Substitutions in a nanobody against an SCP2 domain-containing protein

The target is an SCP2 domain-containing protein from Candidatus Bathyarchaeota.

Target sequence: MALIKTPKEFFEKILPKRFNPDKAKNIDIIVNIEILGKNGGRWVVIIKNKELKIKEMEHNSPSISLKINEKDYLDIINGKLGGEEAFFSGKIKFKGNISQALRLKDSGLF

Starting nanobody, numbered sequentially rather than by an antibody scheme: DVQLQASGGGSVQAGGSLRLSCVASQNIDDFQVLGWYRQVPGSQRERVALIFQDFPKLAGSVEGRFTISRDNAKNSIYLQMNNLKPEDSAVYYCRANGDNTYWGQGTQVTVSS

The two are predicted to dock like this:
Amino acid sequence: MALIKTPKEFFEKILPKRFNPDKAKNIDIIVNIEILGKNGGRWVVIIKNKELKIKEMEHNSPSISLKINEKDYLDIINGKLGGEEAFFSGKIKFKGNISQALRLKDSGLF
Amino acid sequence: DVQLQASGGGSVQAGGSLRLSCVASQNIDDFQVLGWYRQVPGSQRERVALIFQDFPKLAGSVEGRFTISRDNAKNSIYLQMNNLKPEDSAVYYCRANGDNTYWGQGTQVTVSS
């Protein structure tokens, strides 16, 4: 139950272990995530055909894009800040199709 | 700088209705989240209703009674309040959130038993 210290640790080590392909049957999405800060960067999360691909890059045609400060992102992934609260308080800057984002949120995929 | 002008408050009997309006000084498409909060003396402001694009989110205590809407042509958001109860009495504030957070001045809603 150690706290996650950087976004890179989360994307490279934590998120792949949490992925549940059994719940990905009808999920086809490309998510750009930009994290601002000292340990920030740009990641793309691709879910297609029950497979997860994560790359440190920006996809040209994402389904949705998120931008968030490093501290706020770490608070979300460490359970200190709720994702819905962060979104409605304006800490998550969102672009794209909200219906696809809601489907991903409700899937239980991670 | 963004200005938000709230209006529509007043006094009504329980079971009555009011419609609050909030007019922004710029295009409301520039904001990610718009909405309404309320405050009674001695308490913190609480969320009442928020809207993101066409997707509203209402506090549980007002769901089914209140409706939030937006009119981009008039740079406005609205809160339709039906079946009002004495516990709905508060100062209501509109809020717009984008790169910064902006608050309107409050409008008083008073519901008598």

Every structure and every effect on binding described here is a computed prediction, not a measurement.

The first mutant, Q53N in the nanobody's CDR2, ranks worse than the starting design. Q53 only grazes target G96 and I98, and with the shorter asparagine the model cannot place the nanobody reliably. The extra reach of glutamine may matter, although such light contacts explain little. The starting sequence remains the working design.

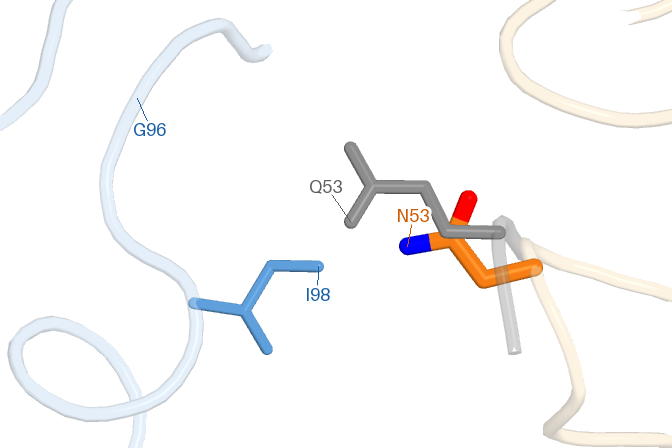
Q53N beside target G96 and I98, with the old side chain in gray, the new one in orange and target residues in blue. Here and below, any dashes link polar atoms that lie close in one sampled model; some don't hold up in repeat predictions, and the text doesn't count them.

N97V, in CDR3, is predicted to be beneficial. The binder's asparagine lightly brushes target S89, G90 and K93, and valine makes similarly faint contact with F88, S89 and G90. The clearer change is in CDR2, where Q53 gains hydrogen bonds to the backbone of target G96 and I98. The beta-branched valine may therefore act indirectly, by adjusting how the loops sit on the target. N97V enters the working design.

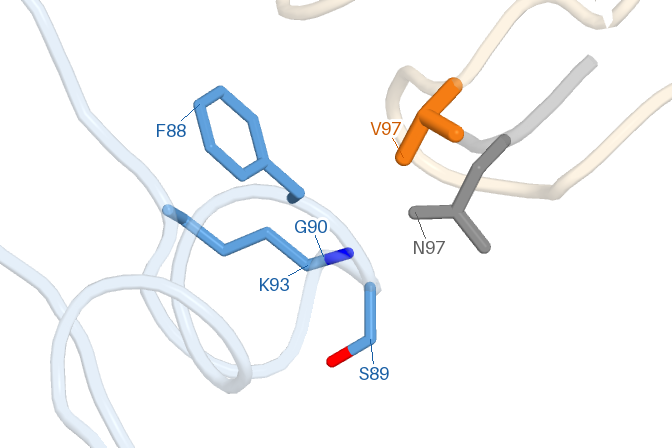
Binder substitution N97V with target F88, S89, G90 and K93.

V33W, in CDR1, is computed to be strongly unfavorable. V33 rests against the target's neighboring aromatic residues F87 and F88, whereas the tryptophan mutant has no dependable binding arrangement. A space that suits a compact hydrophobic side chain probably cannot hold an indole ring. V33 stays.

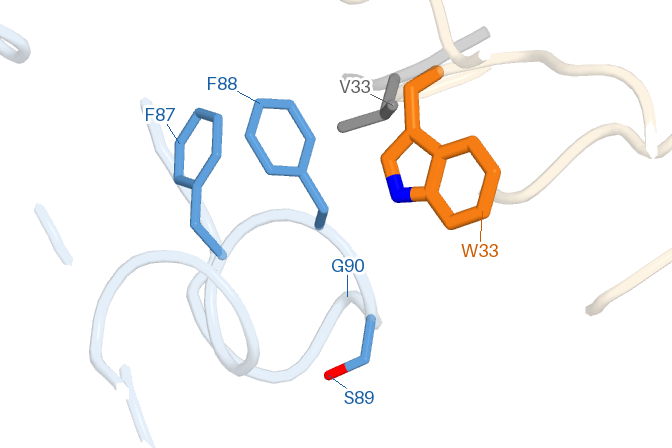
V33W with target F87, F88, S89 and G90.

The CDR2 substitution L50I ranks better than the working design and is carried forward. Leucine and isoleucine both lie against target F88, so this hydrophobic contact survives the move of the branch point. Elsewhere, binder D99 gains a backbone hydrogen bond to target K93. A small shift in fit may be responsible, but the contacts show no inherent advantage for isoleucine.

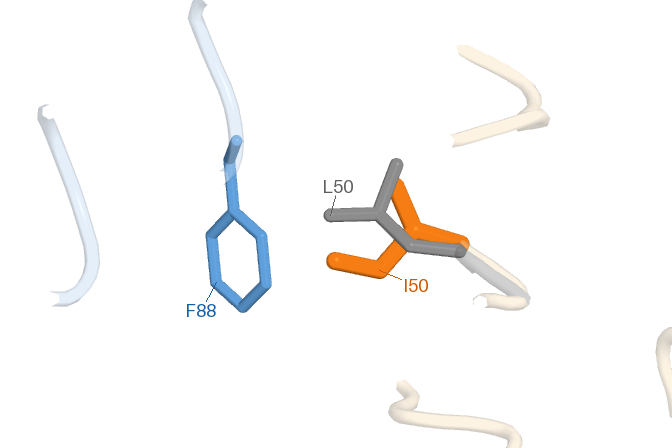
L50I next to target F88.

F55W, also in CDR2, is predicted to be harmful in this background. F55 touches target I98, S99 and L102, while the larger tryptophan keeps I98 and L102 and exchanges S99 for F88. Binder F52 meanwhile leaves target F88 and picks up F94, and the hydrogen bond from binder D99 to target K93 disappears. The large rings at binder positions 52 and 55 may be competing for room near F88. The substitution is not adopted.

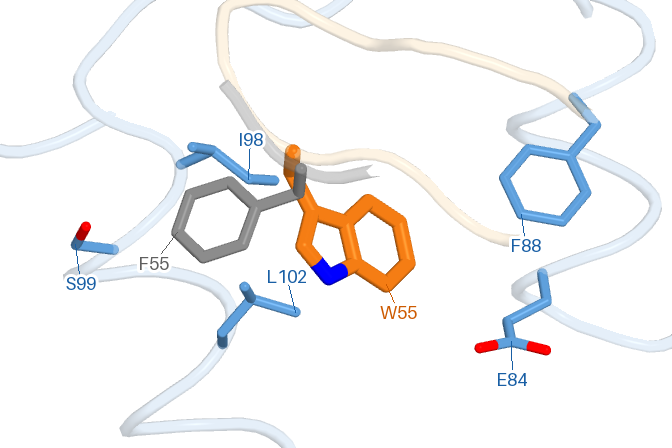
F55W with target E84, F88, I98, S99 and L102.

Q32S, in CDR1, is far inferior by the score. Q32 hydrogen bonds to the backbone of target F87, I92 and F94 and also leans on F87. With serine, the model no longer settles on a trustworthy complex. Glutamine carries both a donor and an acceptor at the end of a long side chain, which suits exposed backbone groups, and a short hydroxyl presumably cannot span the same site. Q32 is retained.

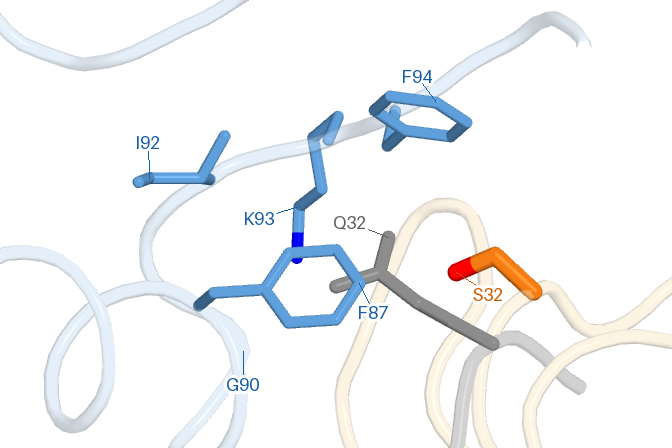
Q32S with target F87, G90, I92, K93 and F94.

F52I, in CDR2, is computed to be favorable. Isoleucine meets the same target residues as phenylalanine, namely F87, F88 and I98, so no new partner accounts for the gain. A smaller aliphatic side chain may simply fit this hydrophobic patch with less crowding. The working design now carries L50I/F52I/N97V.

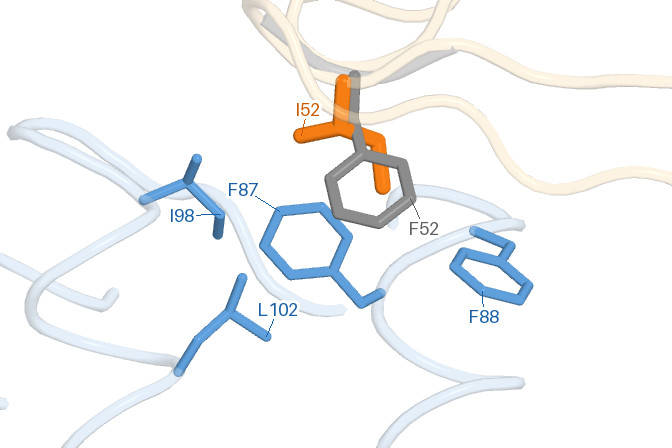
F52I with target F87, F88, I98 and L102.

G98F, in CDR3, is predicted to be highly deleterious. Binder G98 forms a backbone hydrogen bond to target K93, and the phenylalanine mutant cannot be positioned with confidence. Glycine allows close approach and backbone angles that other residues adopt poorly, and a bulky ring could interfere with either. The glycine is kept.

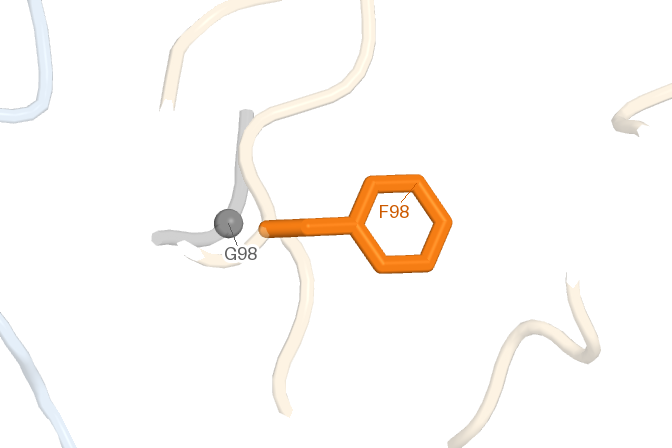
G98F, with no target residue near enough to be drawn.

Q53S ranks far worse and is set aside. In the working design, Q53 hydrogen bonds to the backbone of target G96 and I98 and lies along I98. Serine keeps only a glancing contact with I98, and binder F55 also loses touch with target S99. Together with the earlier asparagine mutant, this suggests that polarity alone is insufficient at position 53 and that the length of glutamine matters.

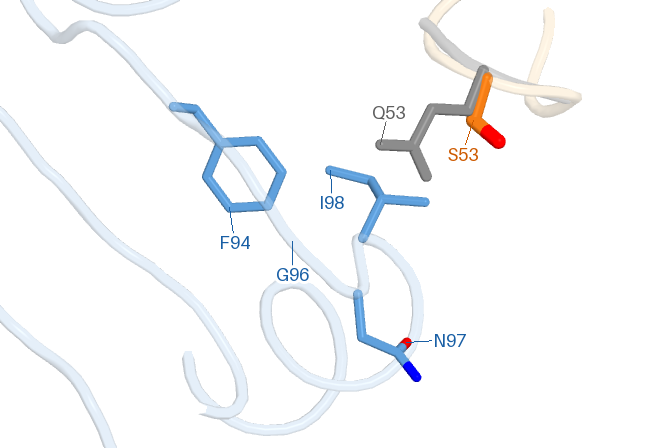
Q53S with target F94, G96, N97 and I98.

Q32N is computed to be very unfavorable. Asparagine preserves the contact and backbone hydrogen bond with target F94, but gives up glutamine's hydrogen bonds to F87 and I92 and its packing against F87. The losses spread along the binder: V33 parts from target F87, framework R47 parts from target F88, and R95 loses its hydrogen bond to the F88 backbone. The same amide on a side chain one methylene shorter apparently cannot bridge this site. Q32 again stays.

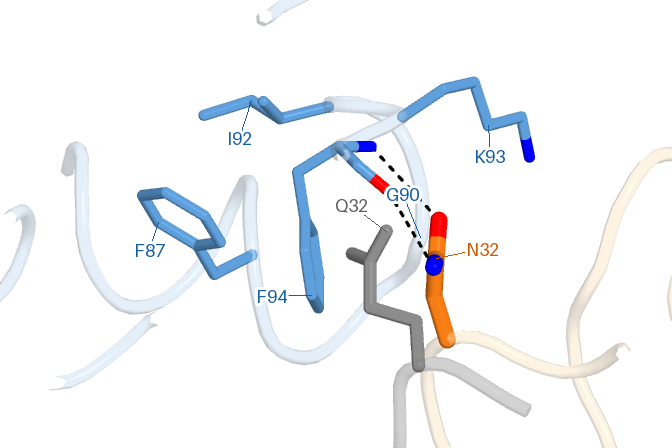
Q32N with target F87, G90, I92, K93 and F94.

F55W, now made in the design carrying I52, is predicted to be helpful. Where phenylalanine contacts target I98, S99 and L102, tryptophan sits against F88 and L102, and this time binder residue 52 keeps its own contact with F88. F52I is the only sequence difference from the earlier test of F55W, so the reversal traces to that neighbor. The smaller isoleucine plausibly leaves room for the indole. F55W joins the working design.

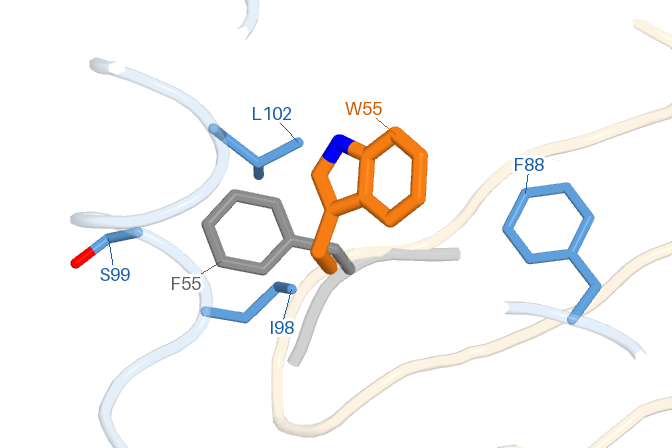
F55W with target F88, I98, S99 and L102.

By the score, I52M is inferior to the working design. Methionine keeps isoleucine's contacts with target F88 and I98 but not with F87. Binder Q32 and V33 also stop packing against F87, and Q53 moves off target N97. A new contact between binder W55 and target I98, and a salt bridge between binder K57 and target E84, do not compensate. The flexible, unbranched methionine seems less able to support the cluster around F87, and I52 is retained.

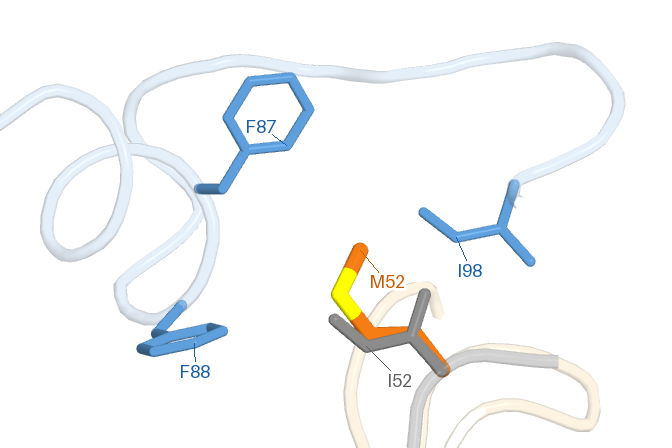
I52M with target F87, F88 and I98.

L58Y, in CDR2, is predicted to be neutral. Neither leucine nor tyrosine makes a persistent contact with the target, which probably explains why the larger, more polar side chain is tolerated. The contact between binder Q53 and target N97 is lost at no evident cost. The working design keeps L58.

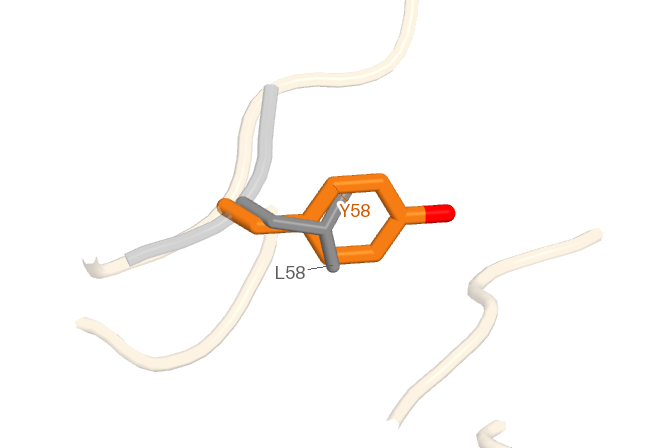
L58Y, with no target residue close enough to appear.

The reversion I50L ranks about the same as the working design. Both isomers contact target F88, and binder Q53 again lets go of target N97. The earlier advantage of isoleucine thus appears to depend on its surroundings, which now include I52 and W55. I50 is left in place.

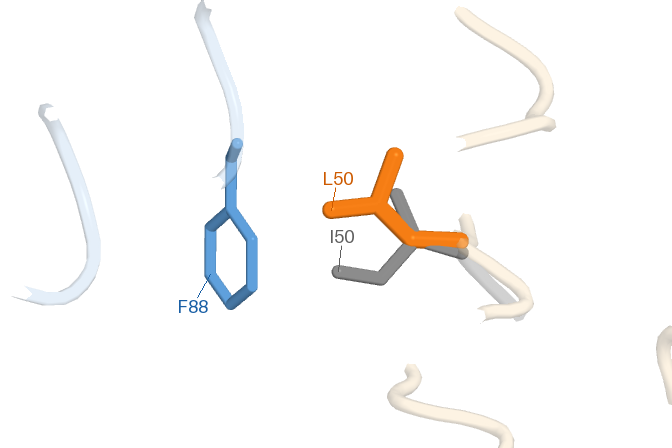
I50L next to target F88.

D29S, in CDR1, is predicted to be harmless but brings no gain. Neither aspartate nor serine engages the target consistently, so the negative charge here seems to contribute little to the interface. The only contact lost is once more that of binder Q53 with target N97. D29 remains.

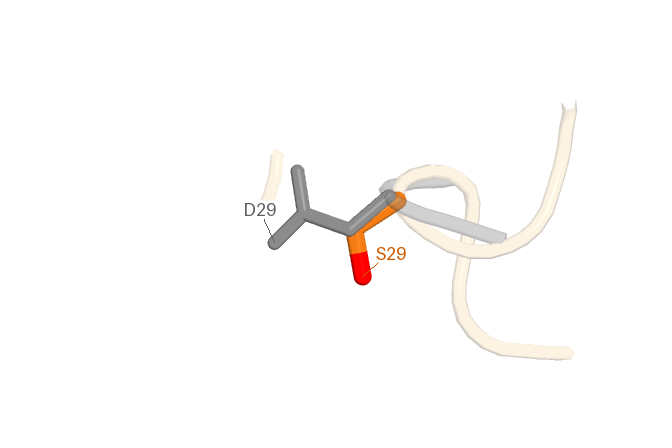
D29S, with no target residue within drawing distance.

I50P is computed to be unfavorable and is not taken up. Proline still meets target F88, while binder I52 gains target F94 and W55 gains target E84 and I98. However, binder Q32 and V33 lose their packing against target F87, and Q53 loses target N97. That last loss also occurs in neutral mutants, so the loosening around F87, shared with I52M, is the likelier cause. Proline's constrained backbone may shift the neighboring residues.

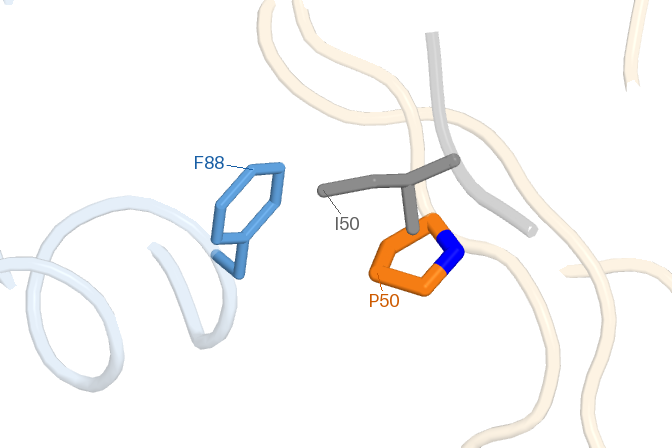
I50P next to target F88.

The best design overall is L50I/F52I/F55W/N97V, which ranks far better than the start and has a confidently predicted interface.

Final sequence: DVQLQASGGGSVQAGGSLRLSCVASQNIDDFQVLGWYRQVPGSQRERVAIIIQDWPKLAGSVEGRFTISRDNAKNSIYLQMNNLKPEDSAVYYCRAVGDNTYWGQGTQVTVSS

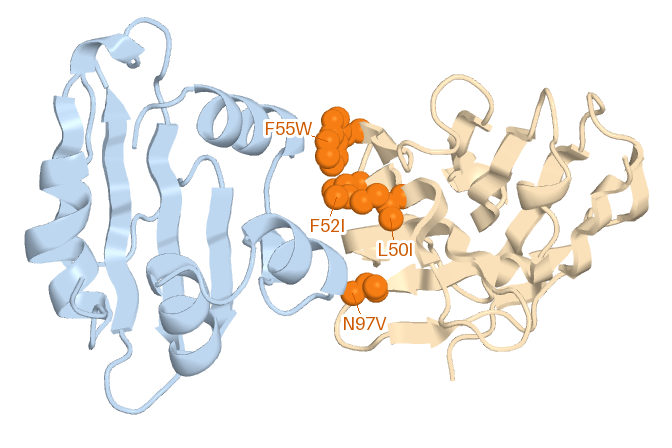
The final complex, with the target in pale blue, the nanobody in pale orange and the side chains that differ from the start as orange spheres.

The predictions favor a binder that covers the hydrophobic surface of target F87, F88, I98 and L102 while hydrogen bonding to the nearby backbone. Glutamine is preferred at binder positions 32 and 53, with Q32 reaching the backbone of target F87, I92 and F94, and Q53 that of G96 and I98. In CDR3, R95 bonds to the backbone of target F88, G98 makes a backbone hydrogen bond to target K93, and valine is favored over asparagine at position 97.

For the hydrophobic contacts, the modelled preference is for compact, branched side chains on the binder: valine at 33, isoleucine or leucine at 50, and isoleucine at 52. Tryptophan is favored at 55 when position 52 is isoleucine, but not when it is phenylalanine. Binder R47 and K57 also lie against target F88, although they, like R95, are untested. Positions 29 and 58 tolerate the substitutions tried.

The predictions argue against shortening either glutamine, placing large aromatic residues at binder positions 33 or 98, and using proline at 50 or methionine at 52. They favor keeping the packing around target F87 intact, even over gaining a salt bridge or extra contacts elsewhere.